Mutating a minibinder against a glycosyltransferase 2-like protein

The target was a bacterial glycosyltransferase 2-like domain-containing protein.

Target sequence: MSPQISIIVPLYNEEKGFRTLTKRLNDIIEKSDISIEVVLIDDGSTDNTPILMKMIALENKKYQCLFLSRNFGHQTALTAGFINSRGTESVFVID

Starting binder sequence: MKVKLRQLKAKDGRIVLIIVDLDGNYEASLDVLEIILDFIEENGLKGITKKNIDEFFDYFEKIEKEAEKNEDGEVIFDRELFEEELQ

Every structure was computed, and every effect came from comparing predicted interfaces rather than from measurement.

1. The first mutant carried D12E, at a binder loop residue that grazed target F82. Under this mutation, predicted affinity stayed about level, and the starting design remained the parent. Glutamate also just grazed F82, suggesting that its extra length added little.

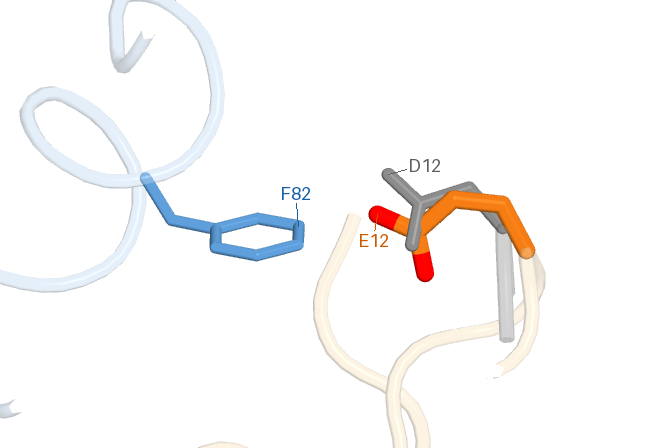
D12E beside target F82, with the old side chain gray, the new one orange and the target blue. Here and below, any dashes link polar atoms that lie close in one sampled model; some don't hold up in repeat predictions, and the text doesn't count them.

2. E41N changed a first-helix glutamate that hydrogen-bonded to target S32, rested against I34 and lay near the like-charged D33. There was reason to expect neither stronger nor weaker binding. Asparagine only brushed D33, so relief from repulsion may have offset the lost contacts.

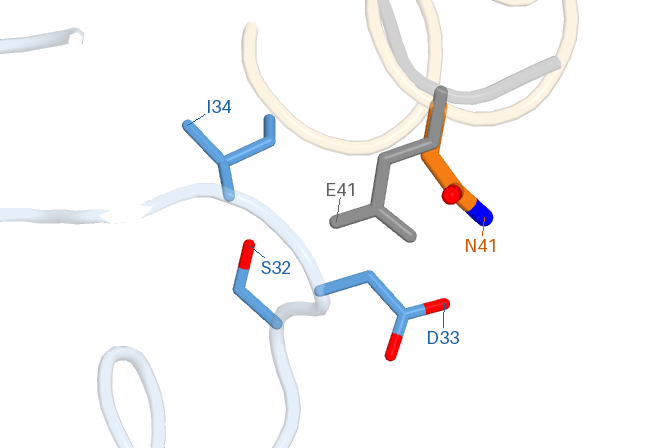
E41N with target S32, D33 and I34.

3. R14F and V20L, in the second strand, came with I48Y in a loop. R14 had touched target F82 and V91 and hydrogen-bonded to S85 and the G87 backbone; V20 had skimmed target D95, and I48 had met target S90 and F92. With these mutations present, the binder's hold was predicted to loosen greatly. All three kept target contacts, though phenylalanine lacked arginine's hydrogen bonds. No single mutation could be blamed.

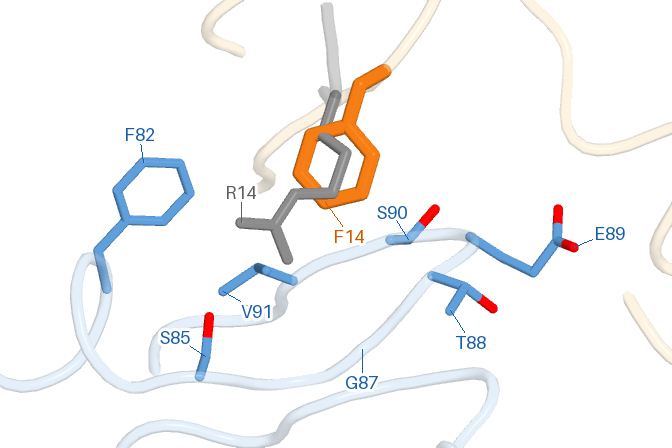
R14F with target F82, S85 and G87 through V91.

4. R14T alone replaced that arginine, which reached target F82, S85, G87 and V91. As for this mutant, it ended up binding about as well as before in the prediction. Threonine scarcely reached V91, so the arginine's contacts appeared dispensable in this parent.

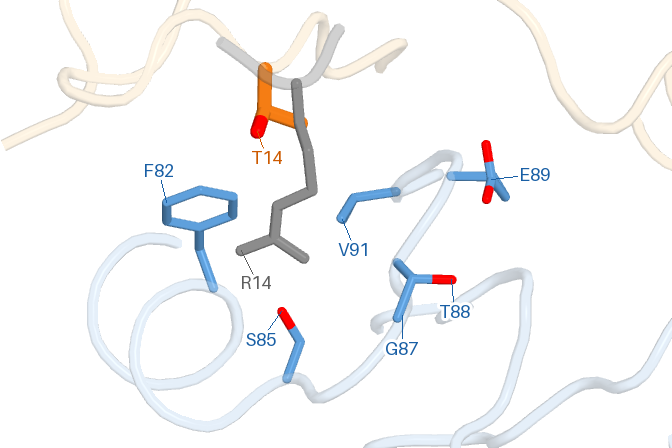
R14T among target residues including F82, S85, G87 and V91.

5. L17F and I19M altered second-strand residues whose backbones paired with target V91, V93 and D95, with L17 also touching target F92. Alongside them, D31Y replaced a first-helix aspartate salt-bridged to target R24. Against the parent, this mutant won on predicted affinity and became the new parent. The pairing persisted, binder F17 and M19 both lay against target F92, and the tyrosine only brushed R24. Binder I15 also gained a backbone hydrogen bond to target E89. Fuller hydrophobic cover and longer pairing may have helped, but the credit belonged to the set.

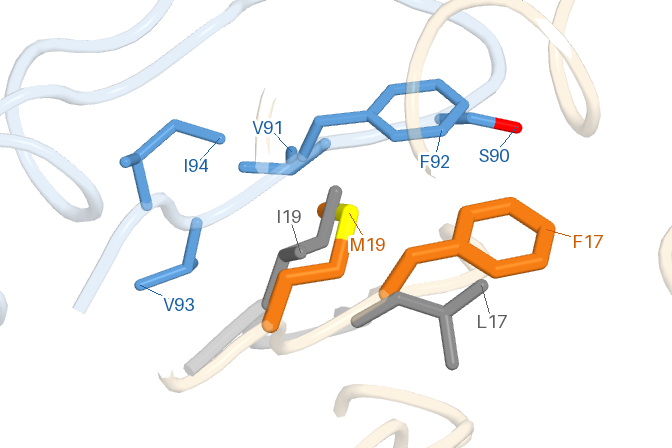
L17F and I19M along target S90 through I94.

6. R14T returned with its strand neighbor V16G and the helix mutation E34M. R14 and V16 had both touched target F82, while E34 had salt-bridged to target R24 and touched I28. Here was a binder predicted to fall far short of the parent. It could not be placed reliably, leaving its contacts unknown. Glycine, which lacks a side chain, might have destabilized the strand.

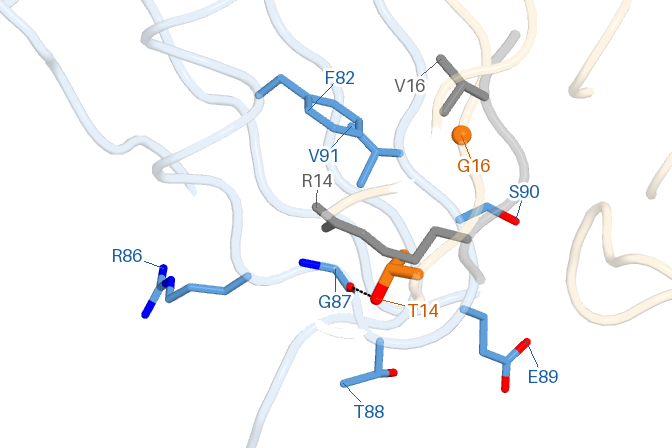
R14T and V16G with target F82 and R86 through V91.

7. R14M, D21E and E27M changed the arginine spanning target F82 to V91, a strand residue grazing target D95 and a helix residue grazing target R24. Under these mutations, predicted affinity dropped steeply. The binder's placement was uncertain, so contacts offered no explanation.

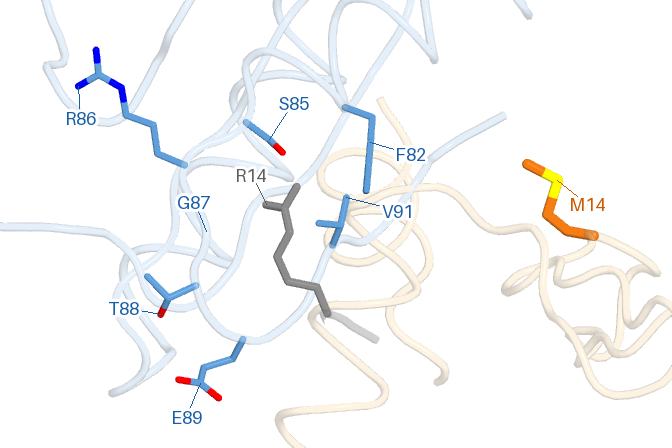
R14M, laid onto the parent's pose, near target F82, S85, G87 and V91.

8. L45N replaced a loop leucine resting against target Q4, I34 and E89. There was reason to expect little change in binding. Asparagine hydrogen-bonded to target S90, perhaps compensating for the lost packing.

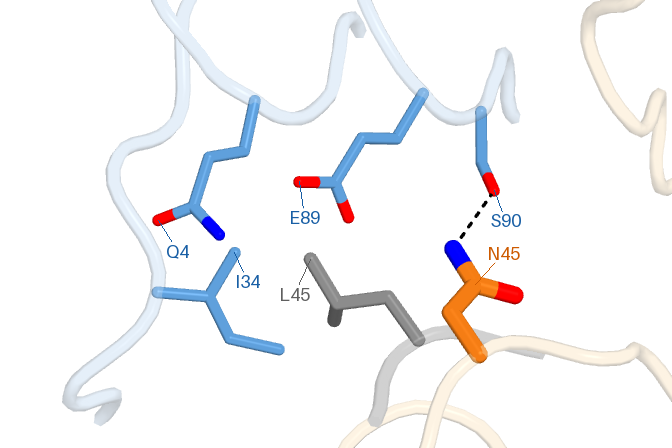
L45N with target Q4, I34, E89 and S90.

9. V20E changed a second-strand valine that leaned on target D95. With glutamate present, the binder's grip was expected to hold. Like charges now sat close together, but binder I18 gained contact with D95, possibly balancing the repulsion.

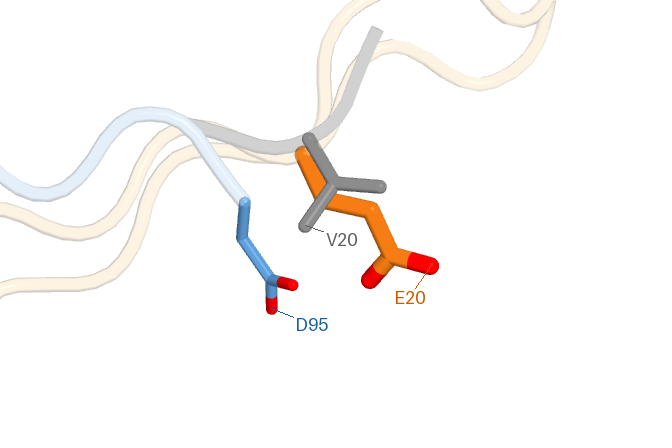
V20E beside target D95.

10. A10L, in the first strand, joined R14T and I15Q. A10 and R14 had touched target F82, and the I15 backbone had paired with target E89 and V91. As for this mutant, its modelled binding ended up far worse. Leucine still met F82, threonine met target S90 and glutamine kept the pairing. Since R14T had been tolerated in the earlier parent, suspicion fell on its companions or the combination.

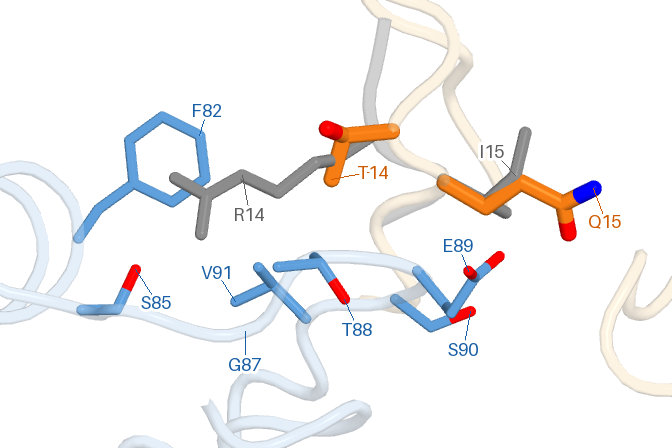
R14T and I15Q with target F82, S85 and G87 through V91.

11. R14K kept the positive charge where arginine touched target F82 and hydrogen-bonded to S85 and G87. Against the parent, this mutant lost on predicted affinity. Lysine retained the G87 bond but gave up F82 and S85. Threonine had surrendered more without penalty in the starting design, so those losses were an incomplete explanation.

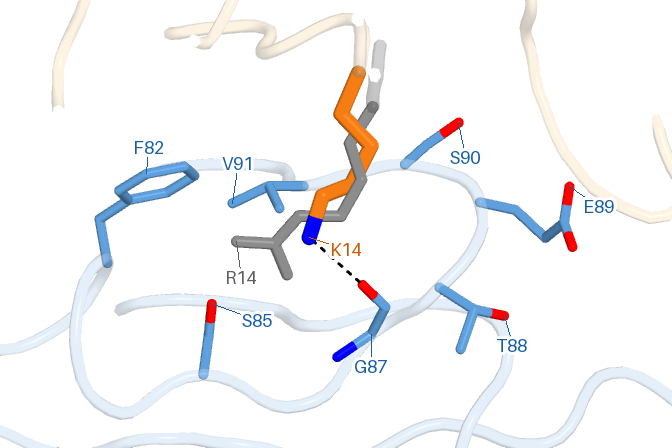
R14K with target F82, S85 and G87 through V91.

12. Y26F removed the hydroxyl from a first-helix tyrosine lying against target L21. Here was a binder expected to match the parent. Phenylalanine touched target G17, T20 and L21, suggesting that the ring was sufficient.

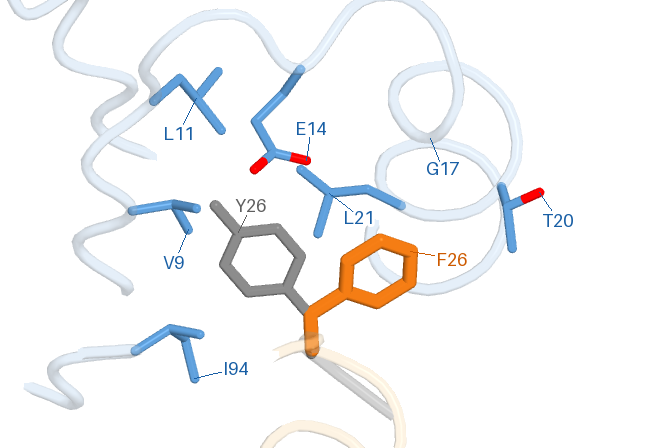
Y26F among target residues including E14, G17, T20 and L21.

13. R14Q came with D38E and L45V. The arginine had spanned target F82 to V91, and the leucine had met target Q4, I34 and E89; D38, in the first helix, had no lasting contact. Under these mutations, computed affinity hardly moved. Glutamine touched only E89, and the other two made no stable contact, again suggesting that R14 and L45 were replaceable.

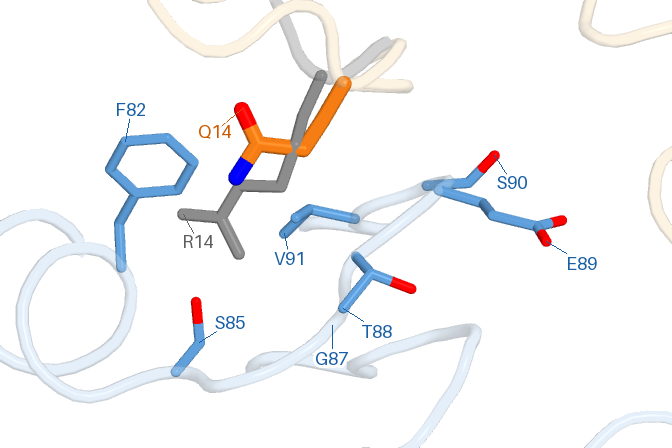
R14Q with target F82, S85 and G87 through V91.

14. E61D shortened a second-helix glutamate with no persistent target contact. There was reason to expect stronger binding, and this mutant became the parent. Aspartate made no persistent contact either, so the interface did not explain the gain.

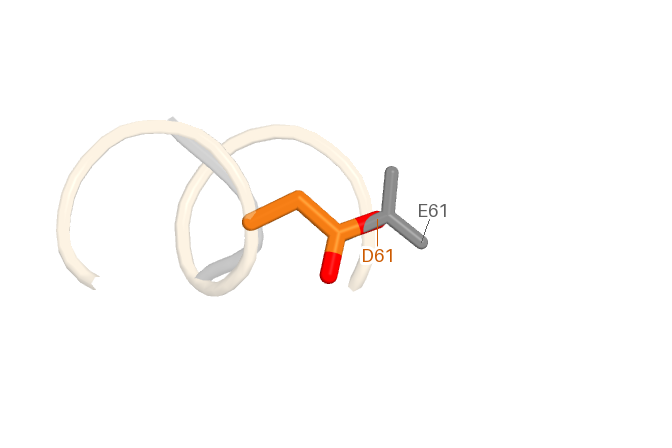
E61D, with no target residue near enough to draw.

15. Y31E put an acid back where the helix tyrosine grazed target R24. With it present, the binder's hold was predicted to loosen sharply. Glutamate also only grazed R24, while binder L37 lost contact with target I5 and F92. The damage may therefore have been indirect, through the seating of the helix.

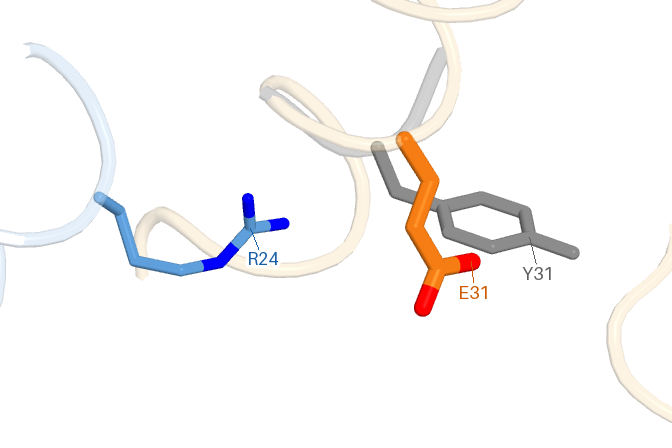
Y31E beside target R24.

16. V20E, I40L and E41N came together. V20 had leaned on target D95; in the first helix, I40 had skimmed target S90 and F92, and E41 had touched target I34 near D33. As for this mutant, its predicted binding ended up much worse. The new glutamate faced the like-charged D95, leucine met I34 and asparagine hydrogen-bonded to target S32. Binder I15 lost its pairing with target E89, and binder L30 left target I94, either of which may have contributed.

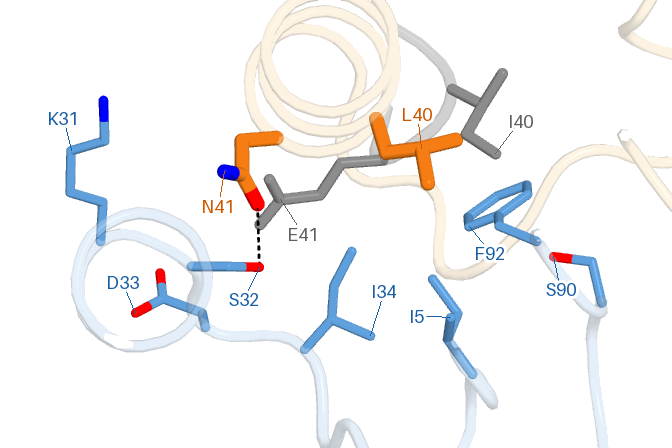
E41N and I40L near target residues including S32, D33, I34 and F92.

17. E41N was then tried alone, again replacing the glutamate beside target D33 and I34. Against this parent, it lost on predicted affinity. Asparagine merely skimmed target K31 through I34, and binder L45 lost its packing against target Q4, I34 and E89. The mutation had been neutral earlier, so its cost apparently depended on the surrounding sequence.

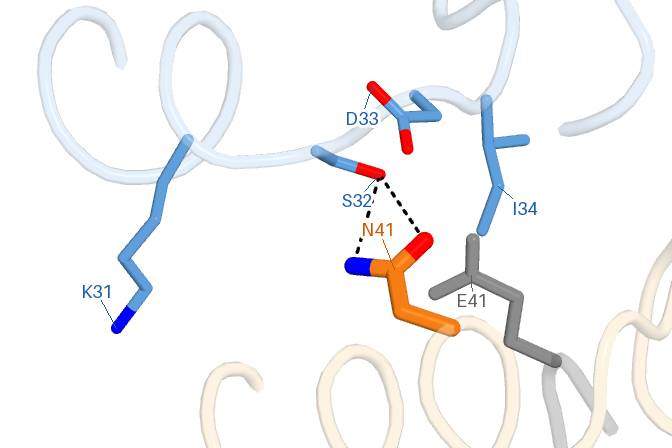
E41N with target K31 through I34.

18. E27R, L30W and E34L changed one face of the first helix. Both glutamates had salt-bridged to target R24, and L30 had nestled against target R24, I28 and I94. Here was a binder predicted to underperform the parent by a wide margin. Its pose shifted, the salt bridges vanished, tryptophan met target L21 instead, and some strand pairing was lost. Charge mismatch and excess bulk were plausible but inseparable causes.

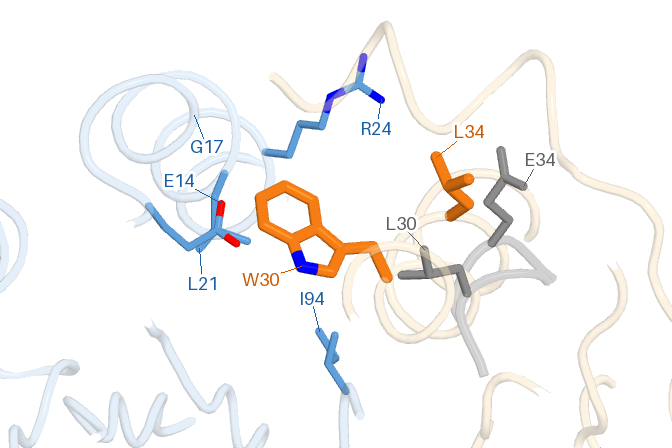
L30W and E34L, with the parent laid onto the new pose, near target L21, R24 and I94.

19. Y31E returned with L8Q in the first strand and K46A in a loop. The tyrosine had grazed target R24, while L8 and K46 had no steady partners. Under these mutations, predicted affinity fell a long way. Contacts at those positions were unchanged, but binder L37 lost target I5, I34 and F92. The resemblance to mutant 15 implicated Y31E.

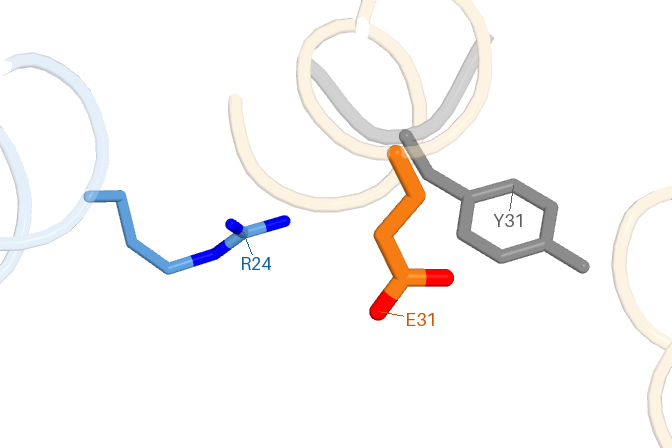
Y31E next to target R24.

The best design was mutant 14, carrying L17F, I19M, D31Y and E61D. It was predicted to bind far better than the start, with a confidently modelled interface.

Final binder sequence: MKVKLRQLKAKDGRIVFIMVDLDGNYEASLYVLEIILDFIEENGLKGITKKNIDEFFDYFDKIEKEAEKNEDGEVIFDRELFEEELQ

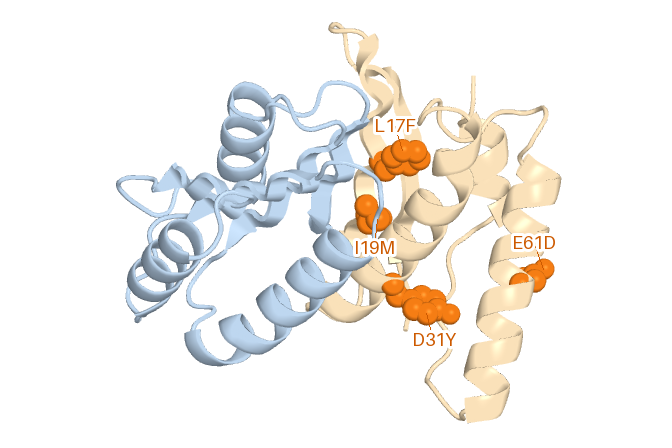
The final complex, with the target pale blue, the binder pale orange and the changed side chains as orange spheres.

The predictions favored a binder strand whose backbone, at positions 15, 17 and 19, paired with target E89, V91, V93 and D95. Hydrophobic binder residues F17 and M19 covered target F92, while the binder's small A10 and V16 met target F82. Along the first helix, they favored an aromatic ring at 26 near target L21, and aliphatic side chains at 30, 33, 36 and 37 over the target patch around I28, F92 and I94. Acids at binder positions 27 and 34 complemented target R24. Tyrosine at 31 and aspartate at 61 were preferred to glutamate, despite little or no direct contact.

Binder positions 12, 14, 20 and 45 tolerated some substitutions without benefit. The predictions disfavored R14K, Y31E and, in the final parent, E41N. They also disfavored combinations that put glycine or glutamine at strand positions 16 or 15, respectively, or that enlarged L30 while removing the acids around it.